Designing a small helical binder for FliW

A tryptophan sits in a loop near the tail of the flagellar assembly factor FliW. It belongs to a site that mixes aromatic and aliphatic side chains with acidic loops, and that site is our target.

The target sequence is: MKVKTKFHDEIEVGADEIIYFSHGLPGFETDQEYIYLHSEDSVFGCLQSCQQTETAFIVVSPFVVCPDYDFQLPEAKQEKLGLTKLEEVLVLAIVTIPPGKPEEATVNLQAPIVINTKAKKGAQLILCESGYPLRCKLWAQPTAESVAATK

The starting design is a three-helix minibinder of 64 residues: GINFEDLIEIIFGSKSIKDQIRFLRKMKERLERAKKRGREKFGRQLEEILKAIDKRLEKLLKKQ

Folding the sequences together gives this model.
Amino acid sequence: MKVKTKFHDEIEVGADEIIYFSHGLPGFETDQEYIYLHSEDSVFGCLQSCQQTETAFIVVSPFVVCPDYDFQLPEAKQEKLGLTKLEEVLVLAIVTIPPGKPEEATVNLQAPIVINTKAKKGAQLILCESGYPLRCKLWAQPTAESVAATK
Amino acid sequence: GINFEDLIEIIFGSKSIKDQIRFLRKMKERLERAKKRGREKFGRQLEEILKAIDKRLEKLLKKQ
Repeated sequence: MKVKTKFHDEIEVGADEIIYFSHGLPGFETDQEYIYLHSEDSVFGCLQSCQQTETAFIVVSPFVVCPDYDFQLPEAKQEKLGLTKLEEVLVLAIVTIPPGKPEEATVNLQAPIVINTKAKKGAQLILCESGYPLRCKLWAQPTAESVAATK
Repeated sequence: GINFEDLIEIIFGSKSIKDQIRFLRKMKERLERAKKRGREKFGRQLEEILKAIDKRLEKLLKKQ
């Protein structure tokens, strides 16, 4: 089918490329069908709603800003996603770019999106008590973190 | 509208090519250390990220 996208114009999409979000994404709960657009030479991608052209999220692997990023995926959630191994999961974090200020882009590490790329099922988690920030600066320098680690 | 590749260039273009290369090399080093610490959880995704970083670095070095 053809999908009008926010950032990639109109594209042809096979049924096997559609990722199902049974509860949608927060604020977009009625949009349940997404495609994941990415290229092999970029750490960024896009989750595009198949139902609404203007609903699209820029995403990045959270490991780009936090190499030790980790969380527990509850067994009930693993079952709903059809996961048999955690290696099957793709973990993404939403990037927010303030209009006209790309240098101030942030990554939401508190609410990762997890996708079973084999079963084509996804969900967003909320890591409320993890200590991970909602707005981690994409361009933050790890040097300050290295100094802080001496305490 | 803006196509996705142009959006990626806008995100990275907030930094000079030299700063982008420095950022990506530093990121690669941190990810390689995390991988060496025996991180089996998400190991396949870390490998794909490292490959993507290498391809992006190749592109940037050709622009210099």

Every structure and outcome here is a computed prediction, untested by experiment. The binder's first helix lies against the target's Phe7 and Phe44 and reaches that tryptophan, Trp139. Its second helix and the following loop cover FliW from Phe63 to Phe71, and its third helix extends to FliW's Glu40 and Asp41. Each step edits the parent, the best binder so far.

Is FliW predicted to be bound less tightly with serine in place of Asn3, isoleucine in place of Leu31, lysine in place of Arg39 and arginine in place of Lys55? No, about equally tightly in the prediction, so the parent stays. Ile31 still rests on the target's Phe63, and Arg55 keeps the salt bridge to its Glu40. Lys39 trades hydrogen bonds to FliW's backbone for a salt bridge with its Asp70, plausibly an even exchange.

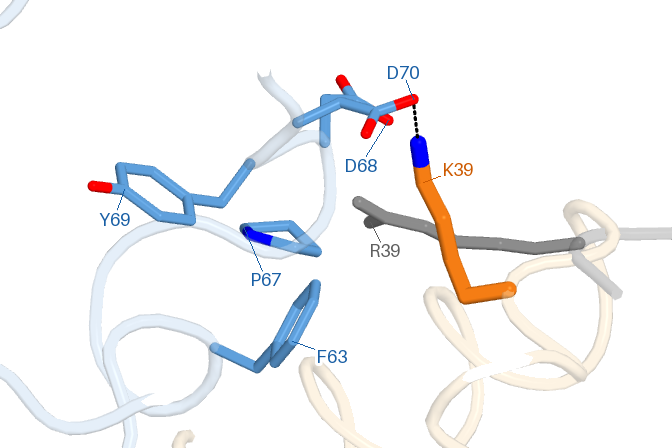
Lysine (new, orange) in place of Arg39 (old, gray), with target residues including Asp68 and Asp70 in blue. The close-ups each come from a single predicted structure, whose polar contacts are dashed; the text goes by what most predictions agree on, which may be fewer bonds.

In what direction, if any, would modelled binding move with aspartate in place of Phe12, glutamate in place of Lys15, methionine in place of Ala52 and threonine in place of Arg56? Downward, by the prediction. In the first helix, Phe12 lies against the target's Phe44 and Trp139, which aspartate hardly reaches. Losing that nonpolar cover may outweigh the new contacts that Met52 and Thr56 make along FliW's Asp41 to Val43.

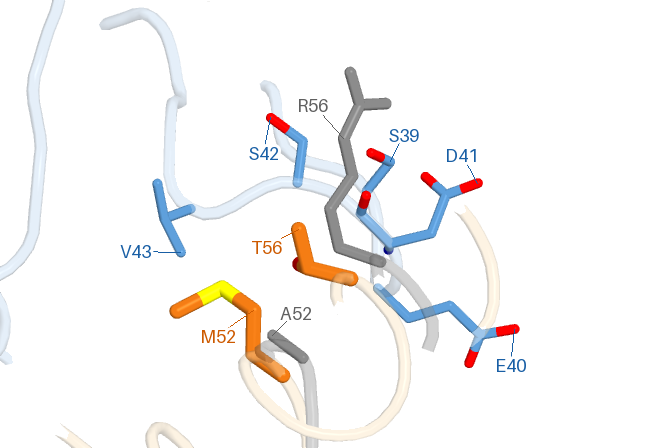
Methionine in place of Ala52 and threonine in place of Arg56, beside target residues Ser39 to Val43.

Could aspartate in place of Leu31 and isoleucine in place of Leu46 weaken the computed interaction? Yes, it is predicted to weaken greatly. Ile46 still meets the target's Phe63, but Asp31, in the second helix, nearly loses the contact leucine has with that ring and FliW's Pro67. A short, charged side chain probably suits this oily patch poorly.

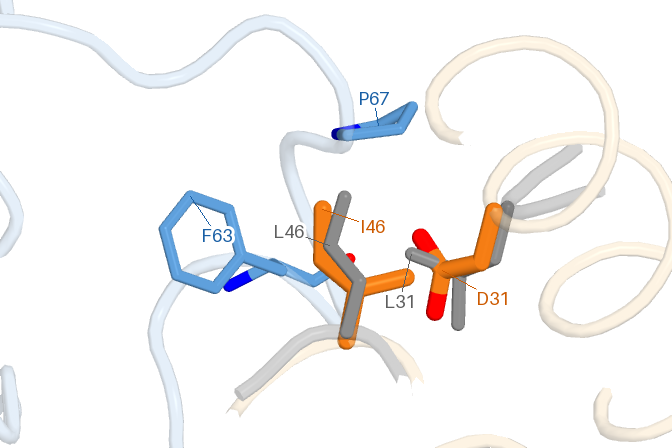
Aspartate in place of Leu31 and isoleucine in place of Leu46, near the target's Phe63 and Pro67.

Will the predicted hold on FliW loosen with leucine in place of both Ile2 and Phe4? No, modelled binding is about the same, and the parent stands. Leu4 gives up the ring's packing against the target's Phe7, Phe44 and Cys46 and sits by its His38 and Gly45. Leu2 settles onto FliW's Phe7, which may compensate.

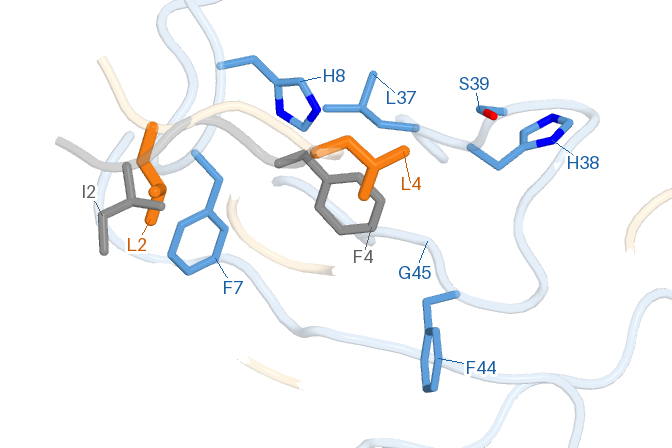
Leucine in place of Ile2 and Phe4, with the target's Phe7, His8, His38 and Gly45.

Which way, if any, does computed binding go with leucine in place of Phe4, isoleucine in place of Leu7, arginine in place of Leu31 and alanine in place of Arg39? Sharply downward in the prediction. The binder cannot be placed reliably on FliW, so there are no contacts to explain the fall. Another charge at binder position 31 is one suspect among four edits.

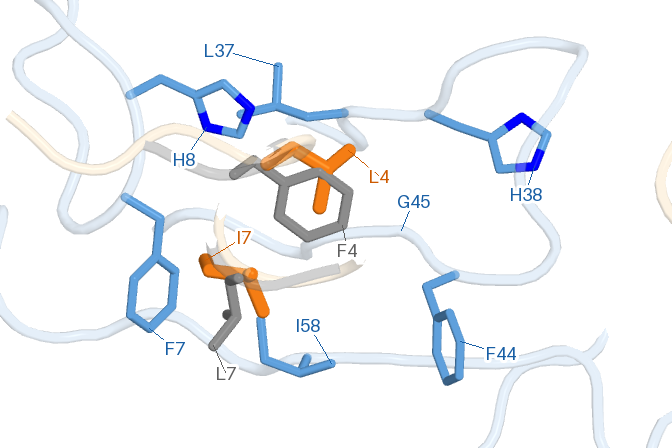
Leucine in place of Phe4 and isoleucine in place of Leu7, with the target's Phe7, Phe44 and Ile58.

Could valine in place of Ile8 and leucine in place of Ile11 weaken the modelled interaction? Unlikely; it is expected to stay similar, and the parent is kept. Both first-helix positions remain aliphatic and still touch the target's Phe44. Leu11 adds a backbone hydrogen bond to FliW's Trp139, without evident benefit.

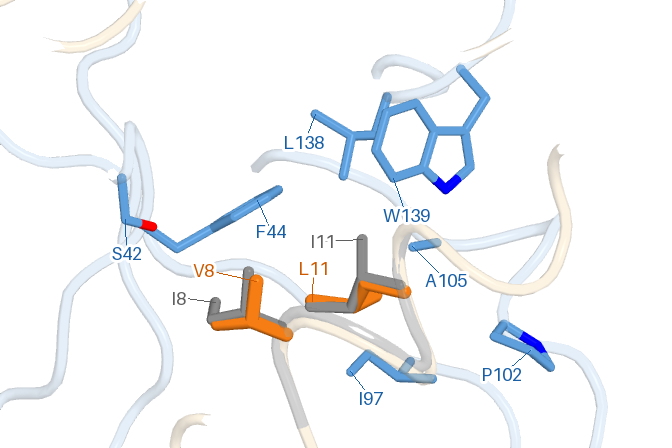
Valine in place of Ile8 and leucine in place of Ile11, near the target's Phe44, Ile97 and Trp139.

Is FliW expected to be bound less tightly with methionine in place of Phe12, tryptophan in place of Phe42, valine in place of Leu46 and histidine in place of Arg56? No, more tightly by the prediction, and this becomes the parent. In the binder's loop, Trp42 keeps the packing against the target's Phe63, Phe71 and Val91 and adds a hydrogen bond to its Asp70. Where Arg56 only grazes FliW, His56 lies against its Asp41 and Ser42 and bonds to its Val43 backbone. Met12 retains the old partners, while Val46 draws back. Trp42 and His56 offer plausible explanations, but neither is tested alone.

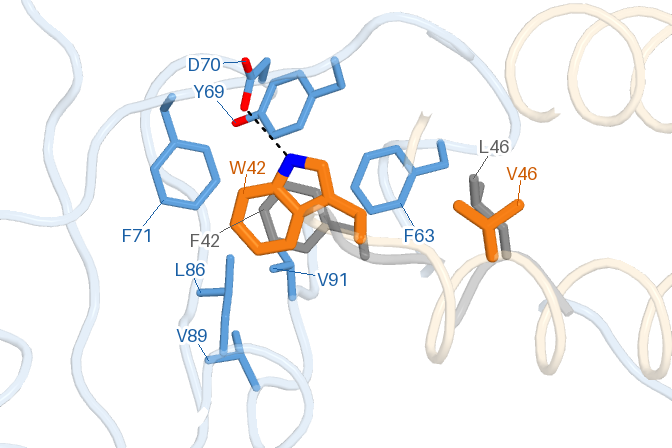
Tryptophan in place of Phe42 and valine in place of Leu46, with the target's Phe63, Asp70, Phe71 and Val91.

In what direction, if any, would glutamate in place of Arg39 and leucine in place of Ala52 move modelled binding? Predicted binding stays about put, as does the parent. Glu39 lets go of the target's Asp68, while Leu52 gains contact with its Glu40. Either these offset each other or the arginine contributes little.

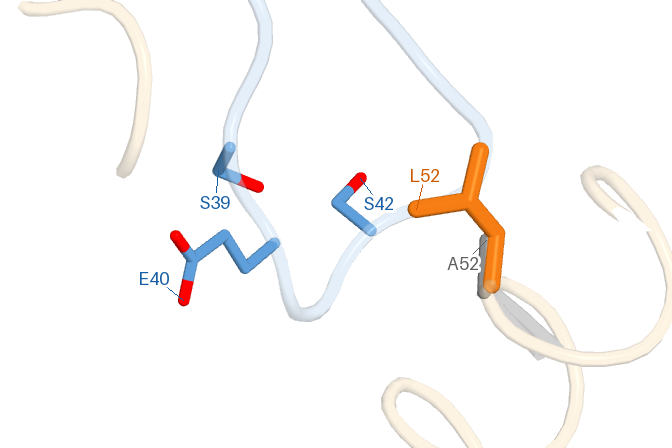
Leucine in place of Ala52, beside the target's Ser39, Glu40 and Ser42.

Could leucine in place of Phe4 and threonine in place of the binder's Glu40 weaken the computed interaction? Yes, it is predicted to weaken. Binder position 40 has no lasting contact either way, which points toward Leu4. It again loses the target's Phe7 and Phe44, this time with no accompanying leucine at binder position 2.

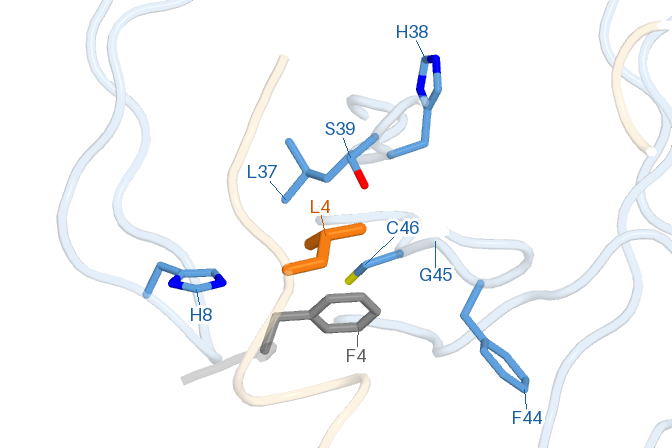
Leucine in place of Phe4, with the target's His8, Leu37, Gly45 and Cys46.

Is FliW predicted to be held less tightly with lysine in place of Arg30 and leucine in place of Lys41? Yes, less tightly as modelled. Lys30 loses a hydrogen bond to the target's Gln141. Leu41 still touches FliW's Leu86, but its side chain can form neither the salt bridge to the target's Asp70 nor the hydrogen bond to its Phe71 backbone. These polar losses are the likely cost.

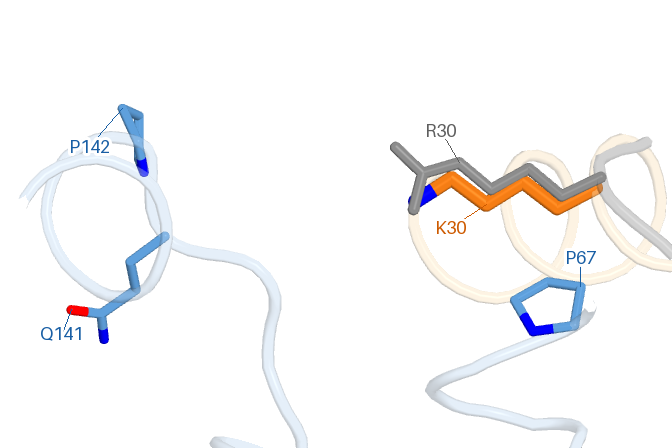
Lysine in place of Arg30, near the target's Pro67, Gln141 and Pro142.

Which way, if any, would tyrosine in place of Phe4 and methionine in place of Lys55 move predicted binding? Downward, in the computed result. Tyr4 leaves the phenylalanine's partners and hydrogen bonds to the backbone of the target's Leu37 and His38. In the third helix, uncharged Met55 forfeits the salt bridge to FliW's Glu40. Either edit could be responsible.

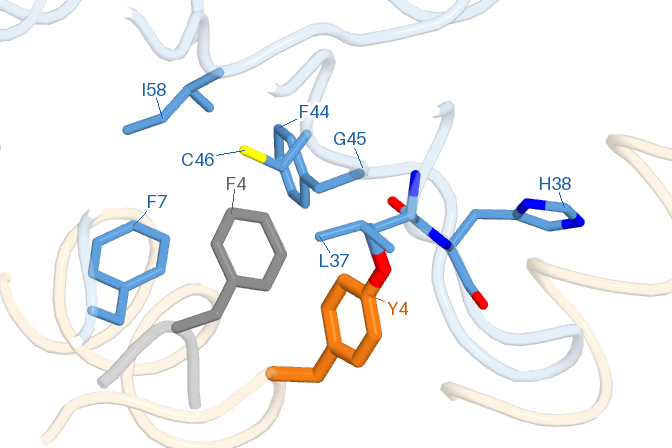
Tyrosine in place of Phe4, with the target's Phe7, Leu37, His38 and Phe44.

Could tryptophan in place of Phe23 and glutamine in place of Met27 weaken the modelled interaction? Unlikely; it is predicted to strengthen, and both second-helix edits pass into the parent. Trp23 keeps the target's Leu138 and Trp139 and also reaches its Val64, from which Gln27 retreats. The larger ring may help by spanning two stretches of the target, though the binder's Arg30 also gains a hydrogen bond to FliW's Val65 backbone.

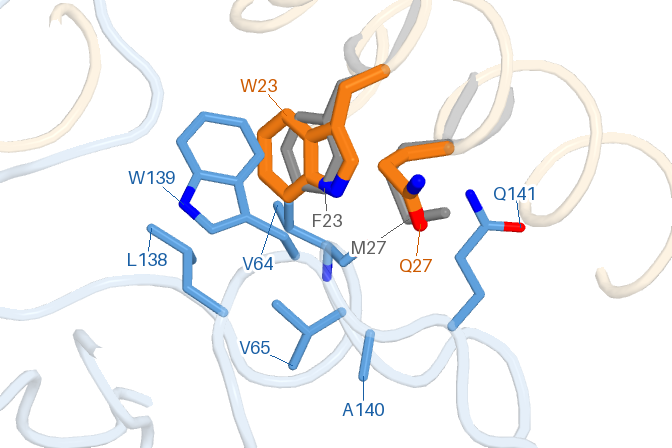
Tryptophan in place of Phe23 and glutamine in place of Met27, with the target's Val64, Leu138 and Trp139.

Is FliW expected to be bound less tightly with valine in place of Ile8 and arginine in place of Leu31? Yes, far less tightly in the prediction. Val8 keeps its contact with the target's Phe44 and is tolerated in an earlier step, so suspicion falls on Arg31. It actually gains contacts, touching FliW's Phe63 and bonding to its Pro67 backbone. But burying a charge there is probably costly, and the binder's Arg39 loses contacts nearby.

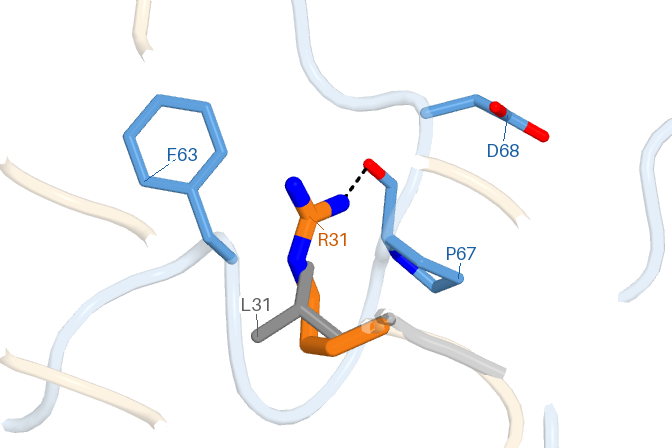
Arginine in place of Leu31, beside the target's Phe63, Pro67 and Asp68.

In what direction, if any, would leucine in place of Trp23 and valine in place of Ala34 move predicted binding? Downward, as modelled. Val34 touches the target's Pro67 just as alanine does. Leu23 keeps FliW's Trp139 but loses its Val64 and Leu138, which fits the idea that spanning those two stretches takes a large ring.

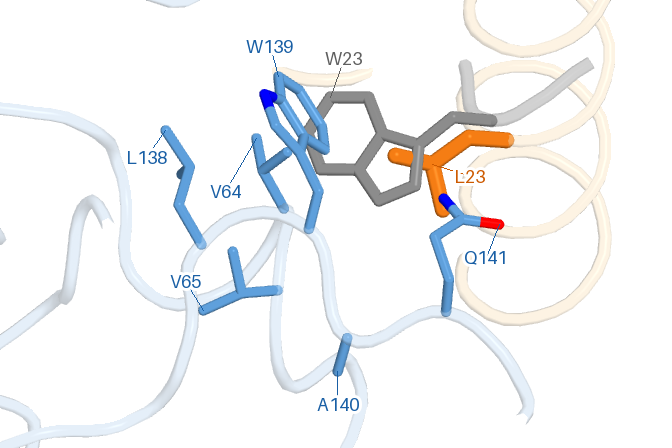
Leucine in place of Trp23, with the target's Val64, Leu138 and Trp139.

Could methionine in place of Phe4 and arginine in place of Lys41 weaken the computed interaction? Unlikely; the prediction is a stronger one, making this the parent. Arg41 keeps the lysine's contacts, including the salt bridge to the target's Asp70. Flexible Met4 shifts to FliW's Leu37, His38 and Ser42, while the binder's Ile2 and Asn3 engage the target's His8. This repacking may help, but the first helix also loses contacts, so the source of the gain is uncertain.

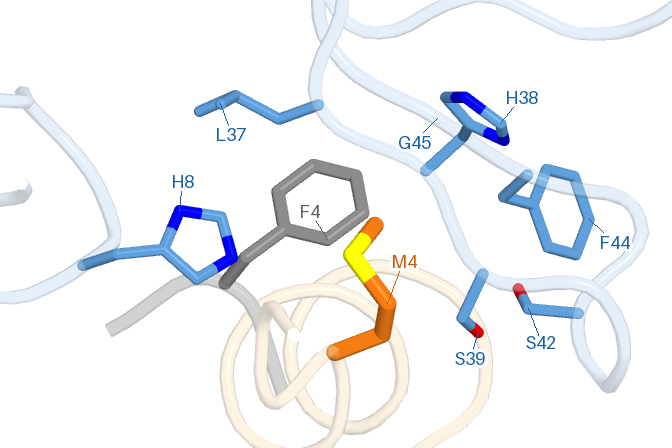
Methionine in place of Phe4, with the old binder laid onto the new pose, near the target's Leu37, His38 and Ser42.

Will the modelled hold on FliW loosen with asparagine in place of Gln45 and arginine in place of Lys51? Yes, it is predicted to loosen. Binder position 51 makes no lasting contact in either form. The shorter Asn45, in the third helix, still bonds to FliW's backbone but no longer lies against its Phe63, a possible cause. The binder's Ile2 and Asn3 also lose their new contacts.

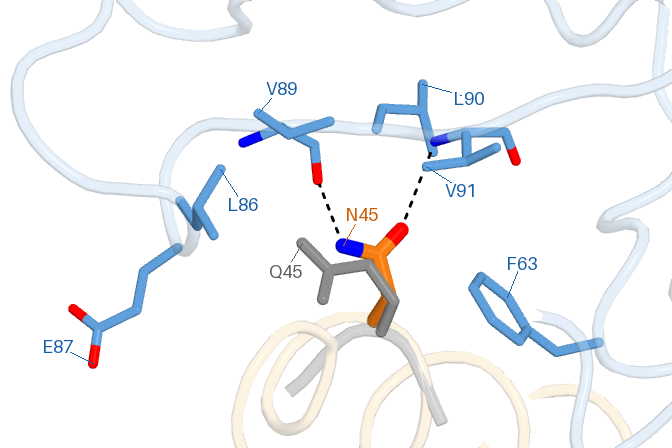
Asparagine in place of Gln45, with the target's Phe63, Leu86, Val89 and Val91.

The best design carries forward Met4, Met12, Trp23, Gln27, Arg41, Trp42, Val46 and His56. It is predicted to bind far better than the start, with a confidently modelled interface.

Its sequence is: GINMEDLIEIIMGSKSIKDQIRWLRKQKERLERAKKRGRERWGRQVEEILKAIDKHLEKLLKKQ

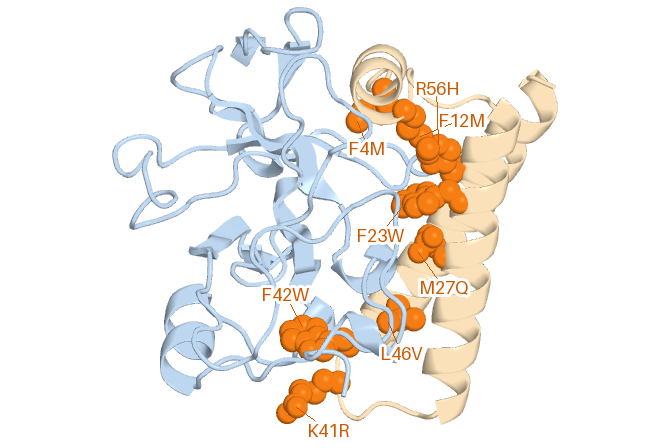
The whole final complex, with FliW pale blue, the binder pale orange and side chains that differ from the start as orange spheres.

The predictions favor a binder that covers FliW's nonpolar patches and makes polar contacts around them. Binder position 31 wants leucine or isoleucine against the target's Phe63 region. Tryptophan suits position 42, by FliW's Phe71, and position 23, between its Val64 and Trp139. The first helix does best with nonpolar side chains at 4, 7, 11 and 12, including methionine or phenylalanine at 4 and 12.

Around that core, the favored binder has a positive charge at 41 for the target's Asp70 and at 55 for its Glu40, while its own Arg30, Gln45 and His56 hydrogen bond to FliW's backbone. Since the edits come in groups, each preference is an inference. The predictions argue against aspartate at binder position 12, tyrosine at 4 and shorter side chains at 23 or 45, and above all against a charge at 31, which is present in every steep fall.